A leucine, set among alanines and lysines on a helix near the start of the chain, lies at the heart of this site. It belongs to the target, a hemerythrin-like domain-containing protein from Sandaracinus amylolyticus.

Target sequence: MARPTEIAGQAMGKLKGAKQALTGGAGIFERLSTEHGEISTLIRRVAATTDDSNVRKELFERIRTELAAHARAEEKEVYSTFRAIGDIGGKMDDSADEHHRIERYLEQLDAMPITDDRWIEVFREMMMLVQHHVIEEEQQIFPAAKKALTKEQSFALEARYLESKSKELDSFT

The starting design is a 70-residue helical minibinder: RKRRRRFRRFIRRFIEKFEDFQEKFDDFIDKLNDAIKKGDIKEVEKLFDEFEKELEDFMDNFDRDFDDAR

Computed backbone of the complex, before any changes:
Amino acid sequence: MARPTEIAGQAMGKLKGAKQALTGGAGIFERLSTEHGEISTLIRRVAATTDDSNVRKELFERIRTELAAHARAEEKEVYSTFRAIGDIGGKMDDSADEHHRIERYLEQLDAMPITDDRWIEVFREMMMLVQHHVIEEEQQIFPAAKKALTKEQSFALEARYLESKSKELDSFT
Amino acid sequence: RKRRRRFRRFIRRFIEKFEDFQEKFDDFIDKLNDAIKKGDIKEVEKLFDEFEKELEDFMDNFDRDFDDAR
């Protein structure tokens, strides 16, 4: 059975994806925003815990693998395409740096005992960085990229992203 | 006994908040349909942003109420 948090994540993901589909962002933008909604919901649930290491352990493993795979595939396939777009190409190094910092947080959290009192503080620091990163993408990067790509290019980029992400997810098993 | 009373209170609060959320969803759908008919893309974006916040608030309230009932 799906957990309540996973159901909530799917709902938020569908909502964010639908926004993109209805505002000219079908394809890669819909895909990324859907994943943003799913991941962000899991992250907020963990950040809200006060004393629930079982919830933290179960959800963190999903967050770690999904967020890392998302970031790596996006950087490899999506950012390389976006670098050629004049309005936003200059932002891509900063966005990639944020991905790298997020992955270092994931490594740090994976190495920390989940019972360490500092674990949740480090997790909340990562959450703030993820929130900033998602907002920058959706509000500052995606609008210009949607204008620069054709619908066909957006769907082709989605296909490349998904193939790359599938390979990244396999590396965690 | 304290556990049963806290759980019953959680269920009652959940039902009340869920009914409030359903009203907000219905309002969102009505306004969204209107904005789509008008081709008002900015209004569509605004309505999604506002409802996204309502969904987040509902989920946060659920988590808080559930934790209080434990």
């Amino acid at each position: 059975m799906a957990r309540p948090t996973e159901i909530a994540g799917q709902a938020m993901g569908k909502l964010k994806g639908a926004k993109q589909a209805l505002t000219g962002g079908a394809g890669i933008f819909e895909r990324l925003s859907t994943e943003h909604g799913e991941i962000s919901t899991l992250i907020r649930r963990v950040a809200a815990t006060t004393d629930d290491s079982n919830v933290r352990k179960e959800l963190f493993e999903r967050i770690r693998t999904e967020l890392a795979a998302h970031a790596r595939a996006e950087e490899k396939e999506v950012y390389s395409t976006f670098r050629a777009i004049g309005d936003i190409g200059g932002k891509m190094d900063d966005s990639a740096d944020e991905h790298h910092r997020i992955e270092r947080y994931l490594e740090q959290l994976d190495a920390m005992p989940i019972t360490d009192d500092r674990w949740i503080e480090v997790f909340r620091e990562m959450m703030m960085l993820v929130q900033h990163h998602v907002i920058e993408e959706e509000q500052q990067i995606f609008p210009a990229a949607k204008k620069a790509l054709t619908k066909e290019q957006s769907f082709a980029l989605e296909a490349r992203y998904l193939e790359s992400k599938s390979k990244e997810l396999d590396s965690f098993t | 006994r304290k556990r049963r009373r806290r759980f019953r209170r959680f269920i009652r609060r959940f039902i009340e908040k869920f009914e409030d959320f359903q009203e907000k969803f219905d309002d969102f759908i009505d306004k969204l349909n209107d904005a789509i008919k008008k081709g008002d893309i900015k209004e569509v974006e605004k309505l999604f942003d506002e409802f996204e916040k309502e969904l987040e608030d509902f989920m946060d309230n659920f988590d808080r109420d559930f934790d209080d009932a434990r």

Every structure here is computed, and every effect on binding is a computational prediction, not an experimental measurement. Each design mutates the incumbent, the best binder so far, and is compared with it.

That leucine is target L15, contacted at the outset by binder F28, F48, F51 and E52. The binder's third helix supplies most of the interface, running from I41, against target T23, to D63, against target R45.

What happens with E45A, L55A and E56A, all in the third helix? The design ranks lower and is dropped. Binder E45 lay against target T23, L55 against target M12, and E56 against target M12 and R44. Alanines may leave too little surface there, but the mutant has no reliable pose in which to check.

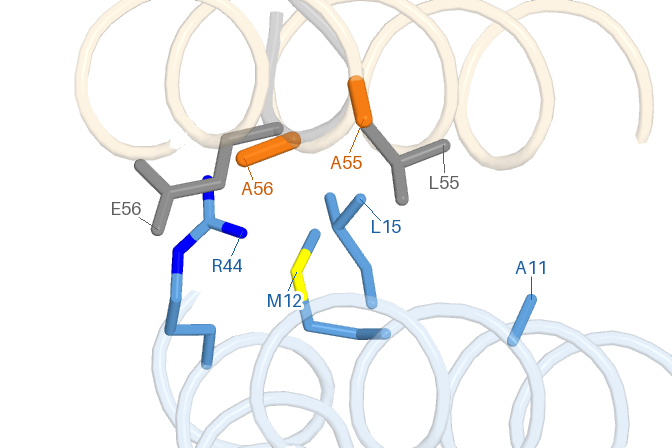
L55A and E56A near target A11, M12, L15 and R44, with old side chains gray, new ones orange and target residues blue, as in the other close-ups. These views use one predicted model apiece and draw its polar contacts as dashes; the discussion ignores those that don't recur across predictions.

How do I41M, V44L, D49E and R70Q fare? They are predicted to impair binding, so the incumbent stays. Binder I41 and, marginally, V44 met target T23, while D49 and R70 formed salt bridges with target K19 and D52. Glutamine loses a charge and the other replacements change reach, but an uncertain pose leaves the cause open.

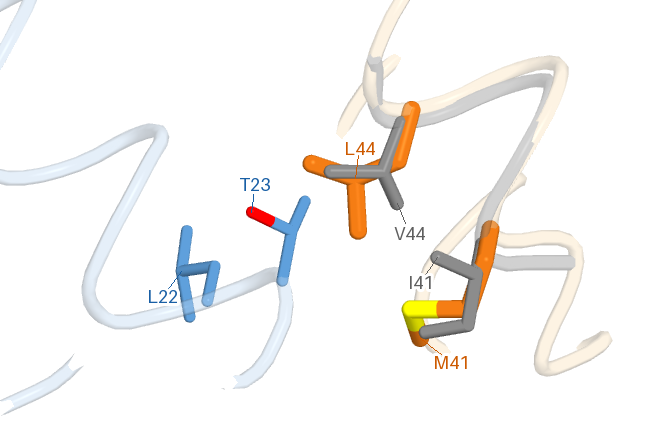
I41M and V44L beside target L22 and T23.

What about two histidines, I41H and F66H? This is a poorer predicted binder and is set aside. Binder I41 rested on target T23, whereas F66 had no consistent partner. Both positions become more polar, and the complex cannot be modelled with enough confidence to blame either.

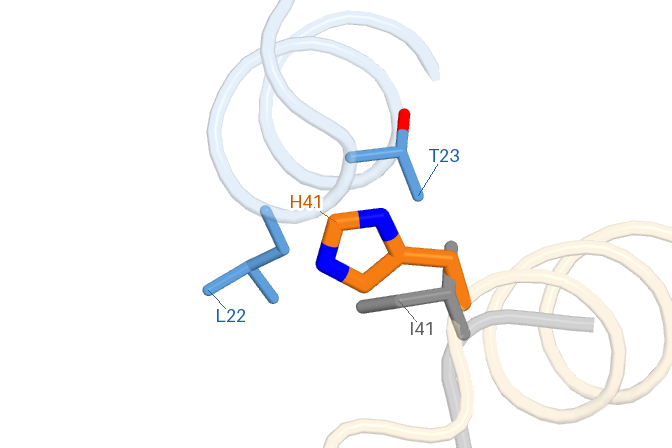
I41H beside target L22 and T23.

Where do K38S and D63I take us? The design ranks higher and becomes the incumbent. Binder position 38, in the second helix, has no regular target contact before or after. I63 lies against target R45 as the aspartate did, and may suit the hydrocarbon stretch of arginine's side chain. Binder L55 also gains target L15, while F28 loses it and M59 loses target T41. Neither mutation can take the credit alone.

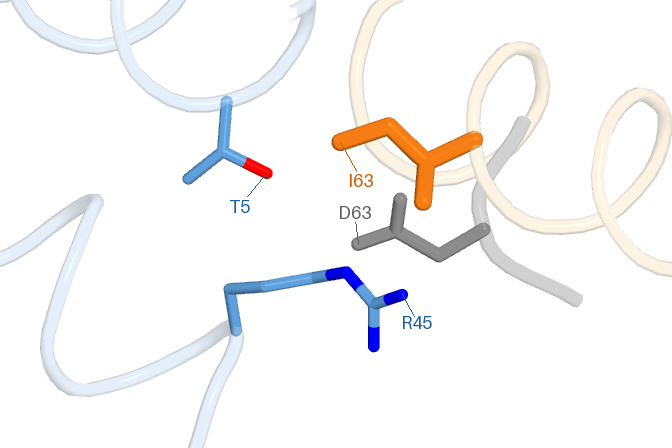
D63I near target T5 and R45.

What does M59F do by itself? It is predicted to improve binding and is carried forward. Binder M59 touched target A8; the phenylalanine reaches target A11 as well, and binder I63 picks up target P4. Alanines leave a shallow nonpolar surface on a helix, which the ring plausibly covers better than a flexible methionine.

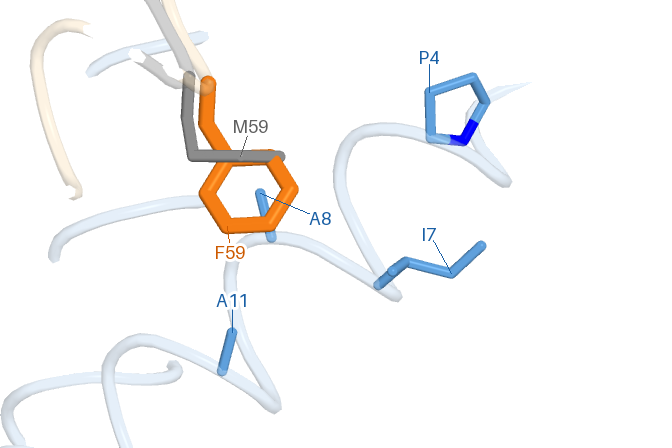
M59F with target P4, I7, A8 and A11.

Suppose we make F51Y, E56D and I63S? The design ranks far lower and is discarded. Binder F51 sat on target L15, E56 formed a salt bridge with target R44, and I63 covered target P4, T5 and R45. A hydroxyl beside leucine, a shorter acid and a small polar replacement for isoleucine could each be costly. No dependable pose emerges to separate them.

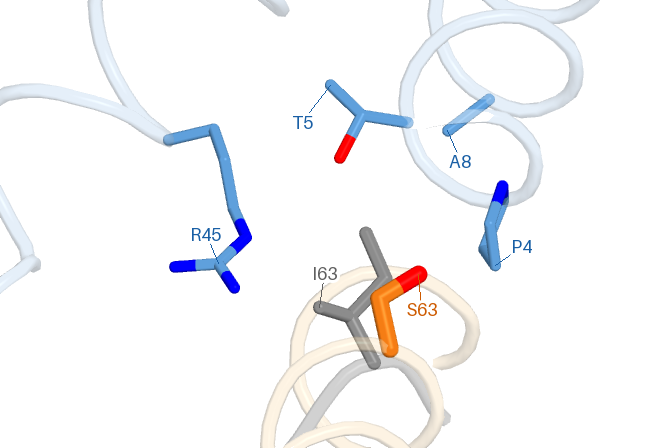
I63S, with the variant laid onto the earlier design's pose, near target P4, T5, A8 and R45.

How does the binder respond to D30R, E45A and F66H? It becomes a better predicted binder, and all three are kept. Position 30 makes no lasting target contact with either side chain. Binder E45 lay against target K19, which alanine only grazes, and F66 lay against target P4, which histidine only brushes. These lighter contacts do not explain the gain, but E45A and F66H, both seen in rejected designs, are evidently tolerable here.

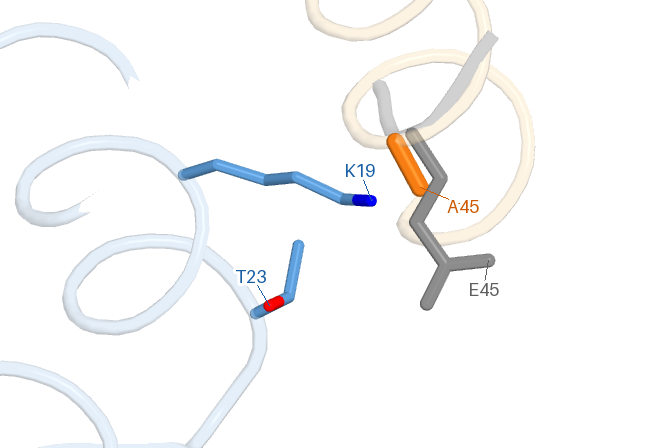
E45A beside target K19 and T23.

What follows from F48Y, L55P and E56D? Predicted binding is severely impaired, and the incumbent stands. Binder F48 nestled among target L15, A18, K19 and L22, L55 covered target A11, M12 and L15, and E56 paired with target R44. Proline lacks the backbone hydrogen a helix needs, making it a natural suspect. Still, the mutant cannot be placed reliably, and the tyrosine or shorter acid may contribute.

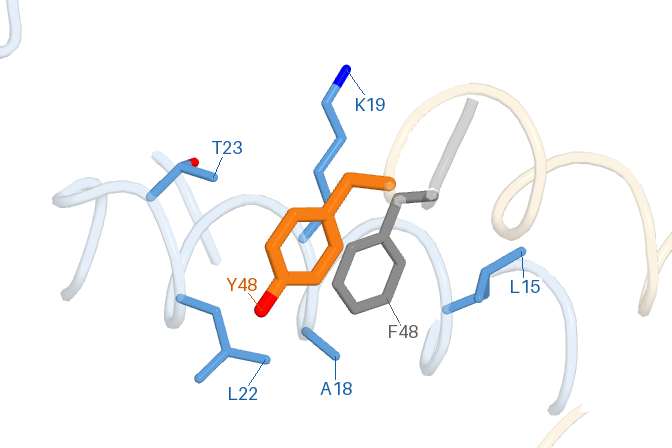
F48Y, with the variant laid onto the earlier design's pose, among target L15, A18, K19, L22 and T23.

And if we combine F28M, E52D, E56A and R70K? We get a much poorer predicted binder, which is dropped. In the incumbent, binder F28 touches target L15, E52 lies along target M12 and L15 while pairing with K16, and E56 pairs with target R44. R70 no longer has a regular partner. Shortening one acid and removing another could break both salt bridges, though there is no trustworthy pose to confirm it.

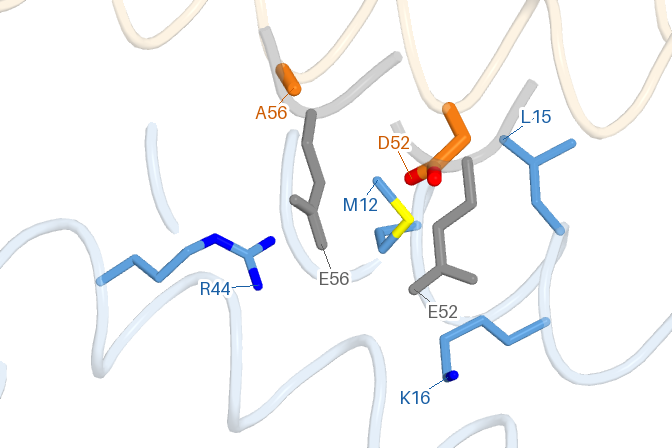
E52D and E56A near target M12, L15, K16 and R44.

What should we expect from I41H, E54K, E56A and N61K? This design ranks higher and takes over as incumbent. Binder H41 keeps the contact with target T23, and A56 keeps target M12 while giving up the salt bridge to R44. Positions 54 and 61 remain without steady target contacts, and binder F7, in the first helix, gains target A18.

We cannot apportion the gain, but the bridge from position 56 is dispensable here. The incumbent also now carries both histidines that ranked lower in the starting design, so their effect seems to depend on the surrounding sequence.

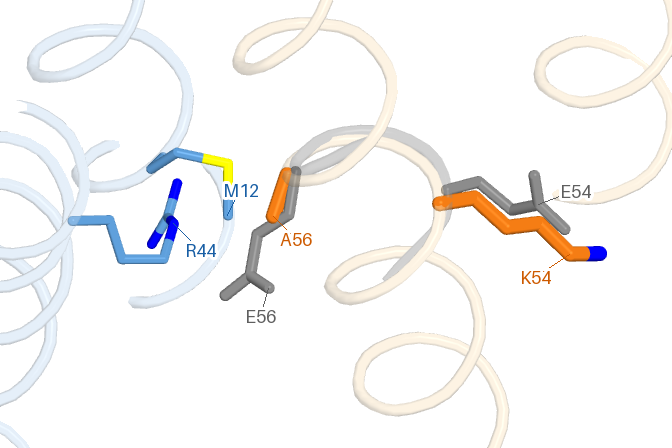
E56A and E54K, with target M12 and R44.

What does F59V do on its own? The mutation is predicted to improve binding and is retained. Valine keeps target A8 and trades A11 for M12. Binder F14 now reaches target A8 and A11, although I63 loses target P4 and binder R1 nears the like-charged target K151. Since phenylalanine outranked methionine, smaller is not simply better. Compact valine may fit this spot while making room for the first helix.

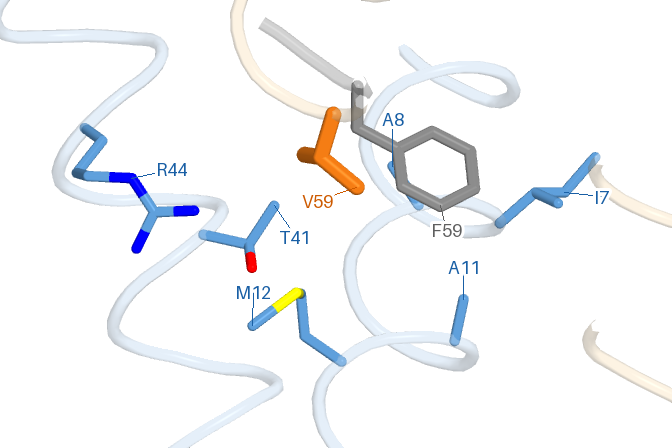
F59V among target I7, A8, A11, M12, T41 and R44.

How about F62L, one turn along? The ranking is essentially unchanged, so the incumbent remains. Binder F62 touched target P4, whereas leucine finds no steady partner, and binder I63 loses target A8. These contacts toward the edge of the site appear to contribute little.

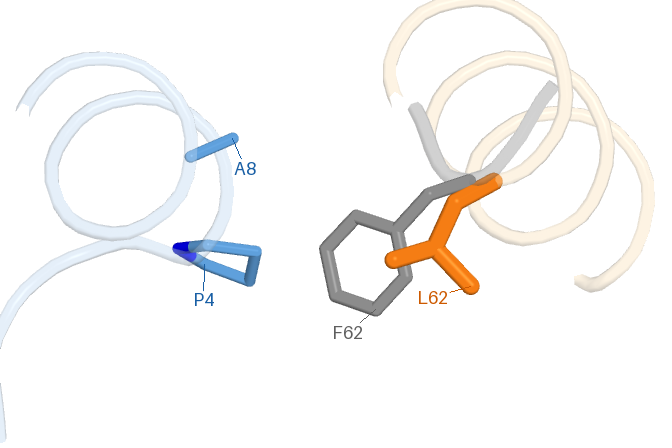
F62L near target P4 and A8.

What comes of I15R, in the binder's first helix? It ranks far lower and is rejected. Neither side chain contacts the target consistently, yet binder I11 loses target L15, A56 loses target M12, and R1 moves away from target K151. The effect looks indirect. The isoleucine may help hold the binder's helices together, a job poorly suited to a long, charged arginine.

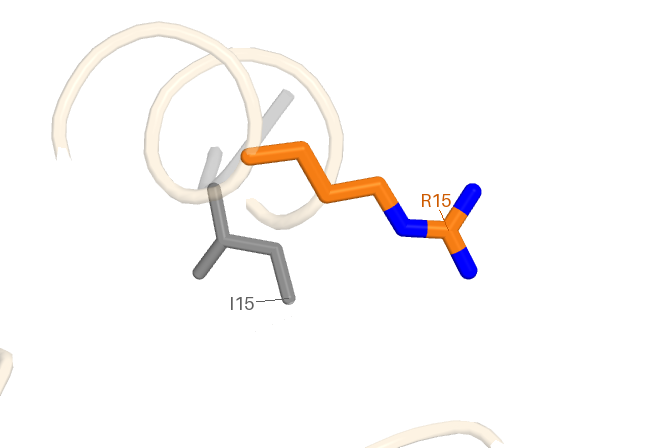
I15R, with the old binder laid onto the new pose and no target residue close enough to draw.

What do R3Q, K24D and V59F do together? They make a far poorer predicted binder and are not kept. Binder R3 formed a salt bridge with target E30; glutamine offers a hydrogen bond instead and touches target A21. Position 24 has no steady target contact. F59 trades target M12 for I7 and A11, while binder F14 loses target A8 and I11 shifts from target L15 to A11. The ring may crowd the first helix just as that helix loses a charge pair.

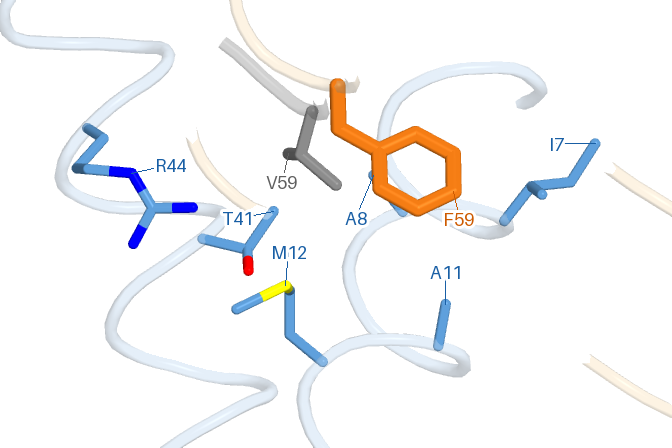
V59F among target I7, A8, A11, M12, T41 and R44.

And R3Q and V59F with D27V? The combination is predicted to impair binding, so the incumbent holds. Binder Q3 touches target A21 but loses E30, and position 27 has no regular partner either way. F59 covers target A8 and A11, and again binder I11 loses target L15 and F14 loses target A8. This repetition fits the earlier preference for valine, though it cannot isolate R3Q. The contacts do not clearly explain why the drop is smaller than with K24D.

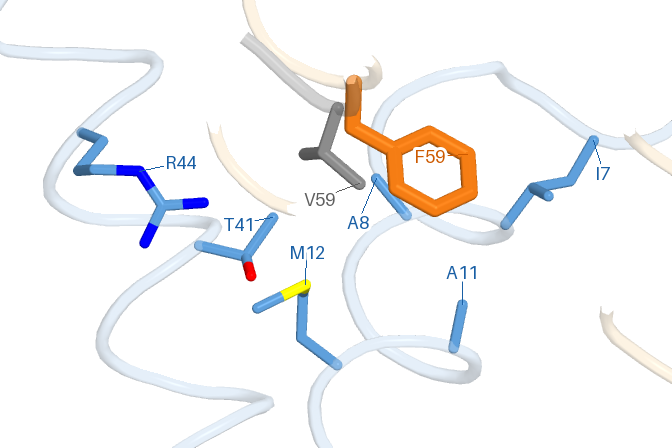
V59F with target I7, A8, A11, M12, T41 and R44 drawn around it.

The best design overall is the one produced by F59V. It ranks far higher than the start, has a confidently modelled interface, and carries D30R, K38S, I41H, E45A, E54K, E56A, M59V, N61K, D63I and F66H.

Its sequence: RKRRRRFRRFIRRFIEKFEDFQEKFDDFIRKLNDAIKSGDHKEVAKLFDEFEKKLADFVDKFIRDHDDAR

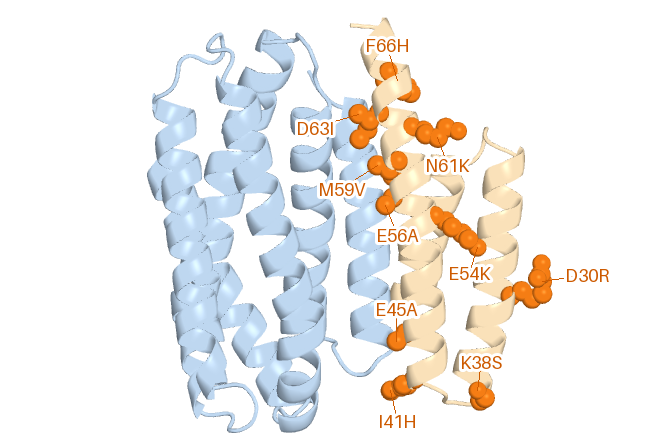
The whole final complex, with the target pale blue, the binder pale orange and side chains that differ from the start as orange spheres.

So what does this target want? The predictions favor nonpolar cover for the helical face bearing target A8, A11, M12, L15 and A18. Binder F28, F48, F51 and L55 gather around target L15, with F7, F10, I11 and F14 adding cover from the first helix, though none was tested alone. The clearest preference is at binder position 59, where valine outranks phenylalanine, which outranks methionine. Isoleucine at 63, alanine at 56 and histidine at 41 fit the best design, while 62 accepts leucine or phenylalanine.

Around that core, the best model pairs opposite charges: binder D49 with target K19, E52 with K16, D60 with R44, D67 with R45, and R3 with E30. The predictions argue against arginine in place of binder I15, even though it makes no steady target contact. More tentatively, since these mutations came in groups, they disfavor proline or alanine at 55, tyrosine at 48 or 51, serine at 63, aspartate at 52 or 56, and glutamine at 3.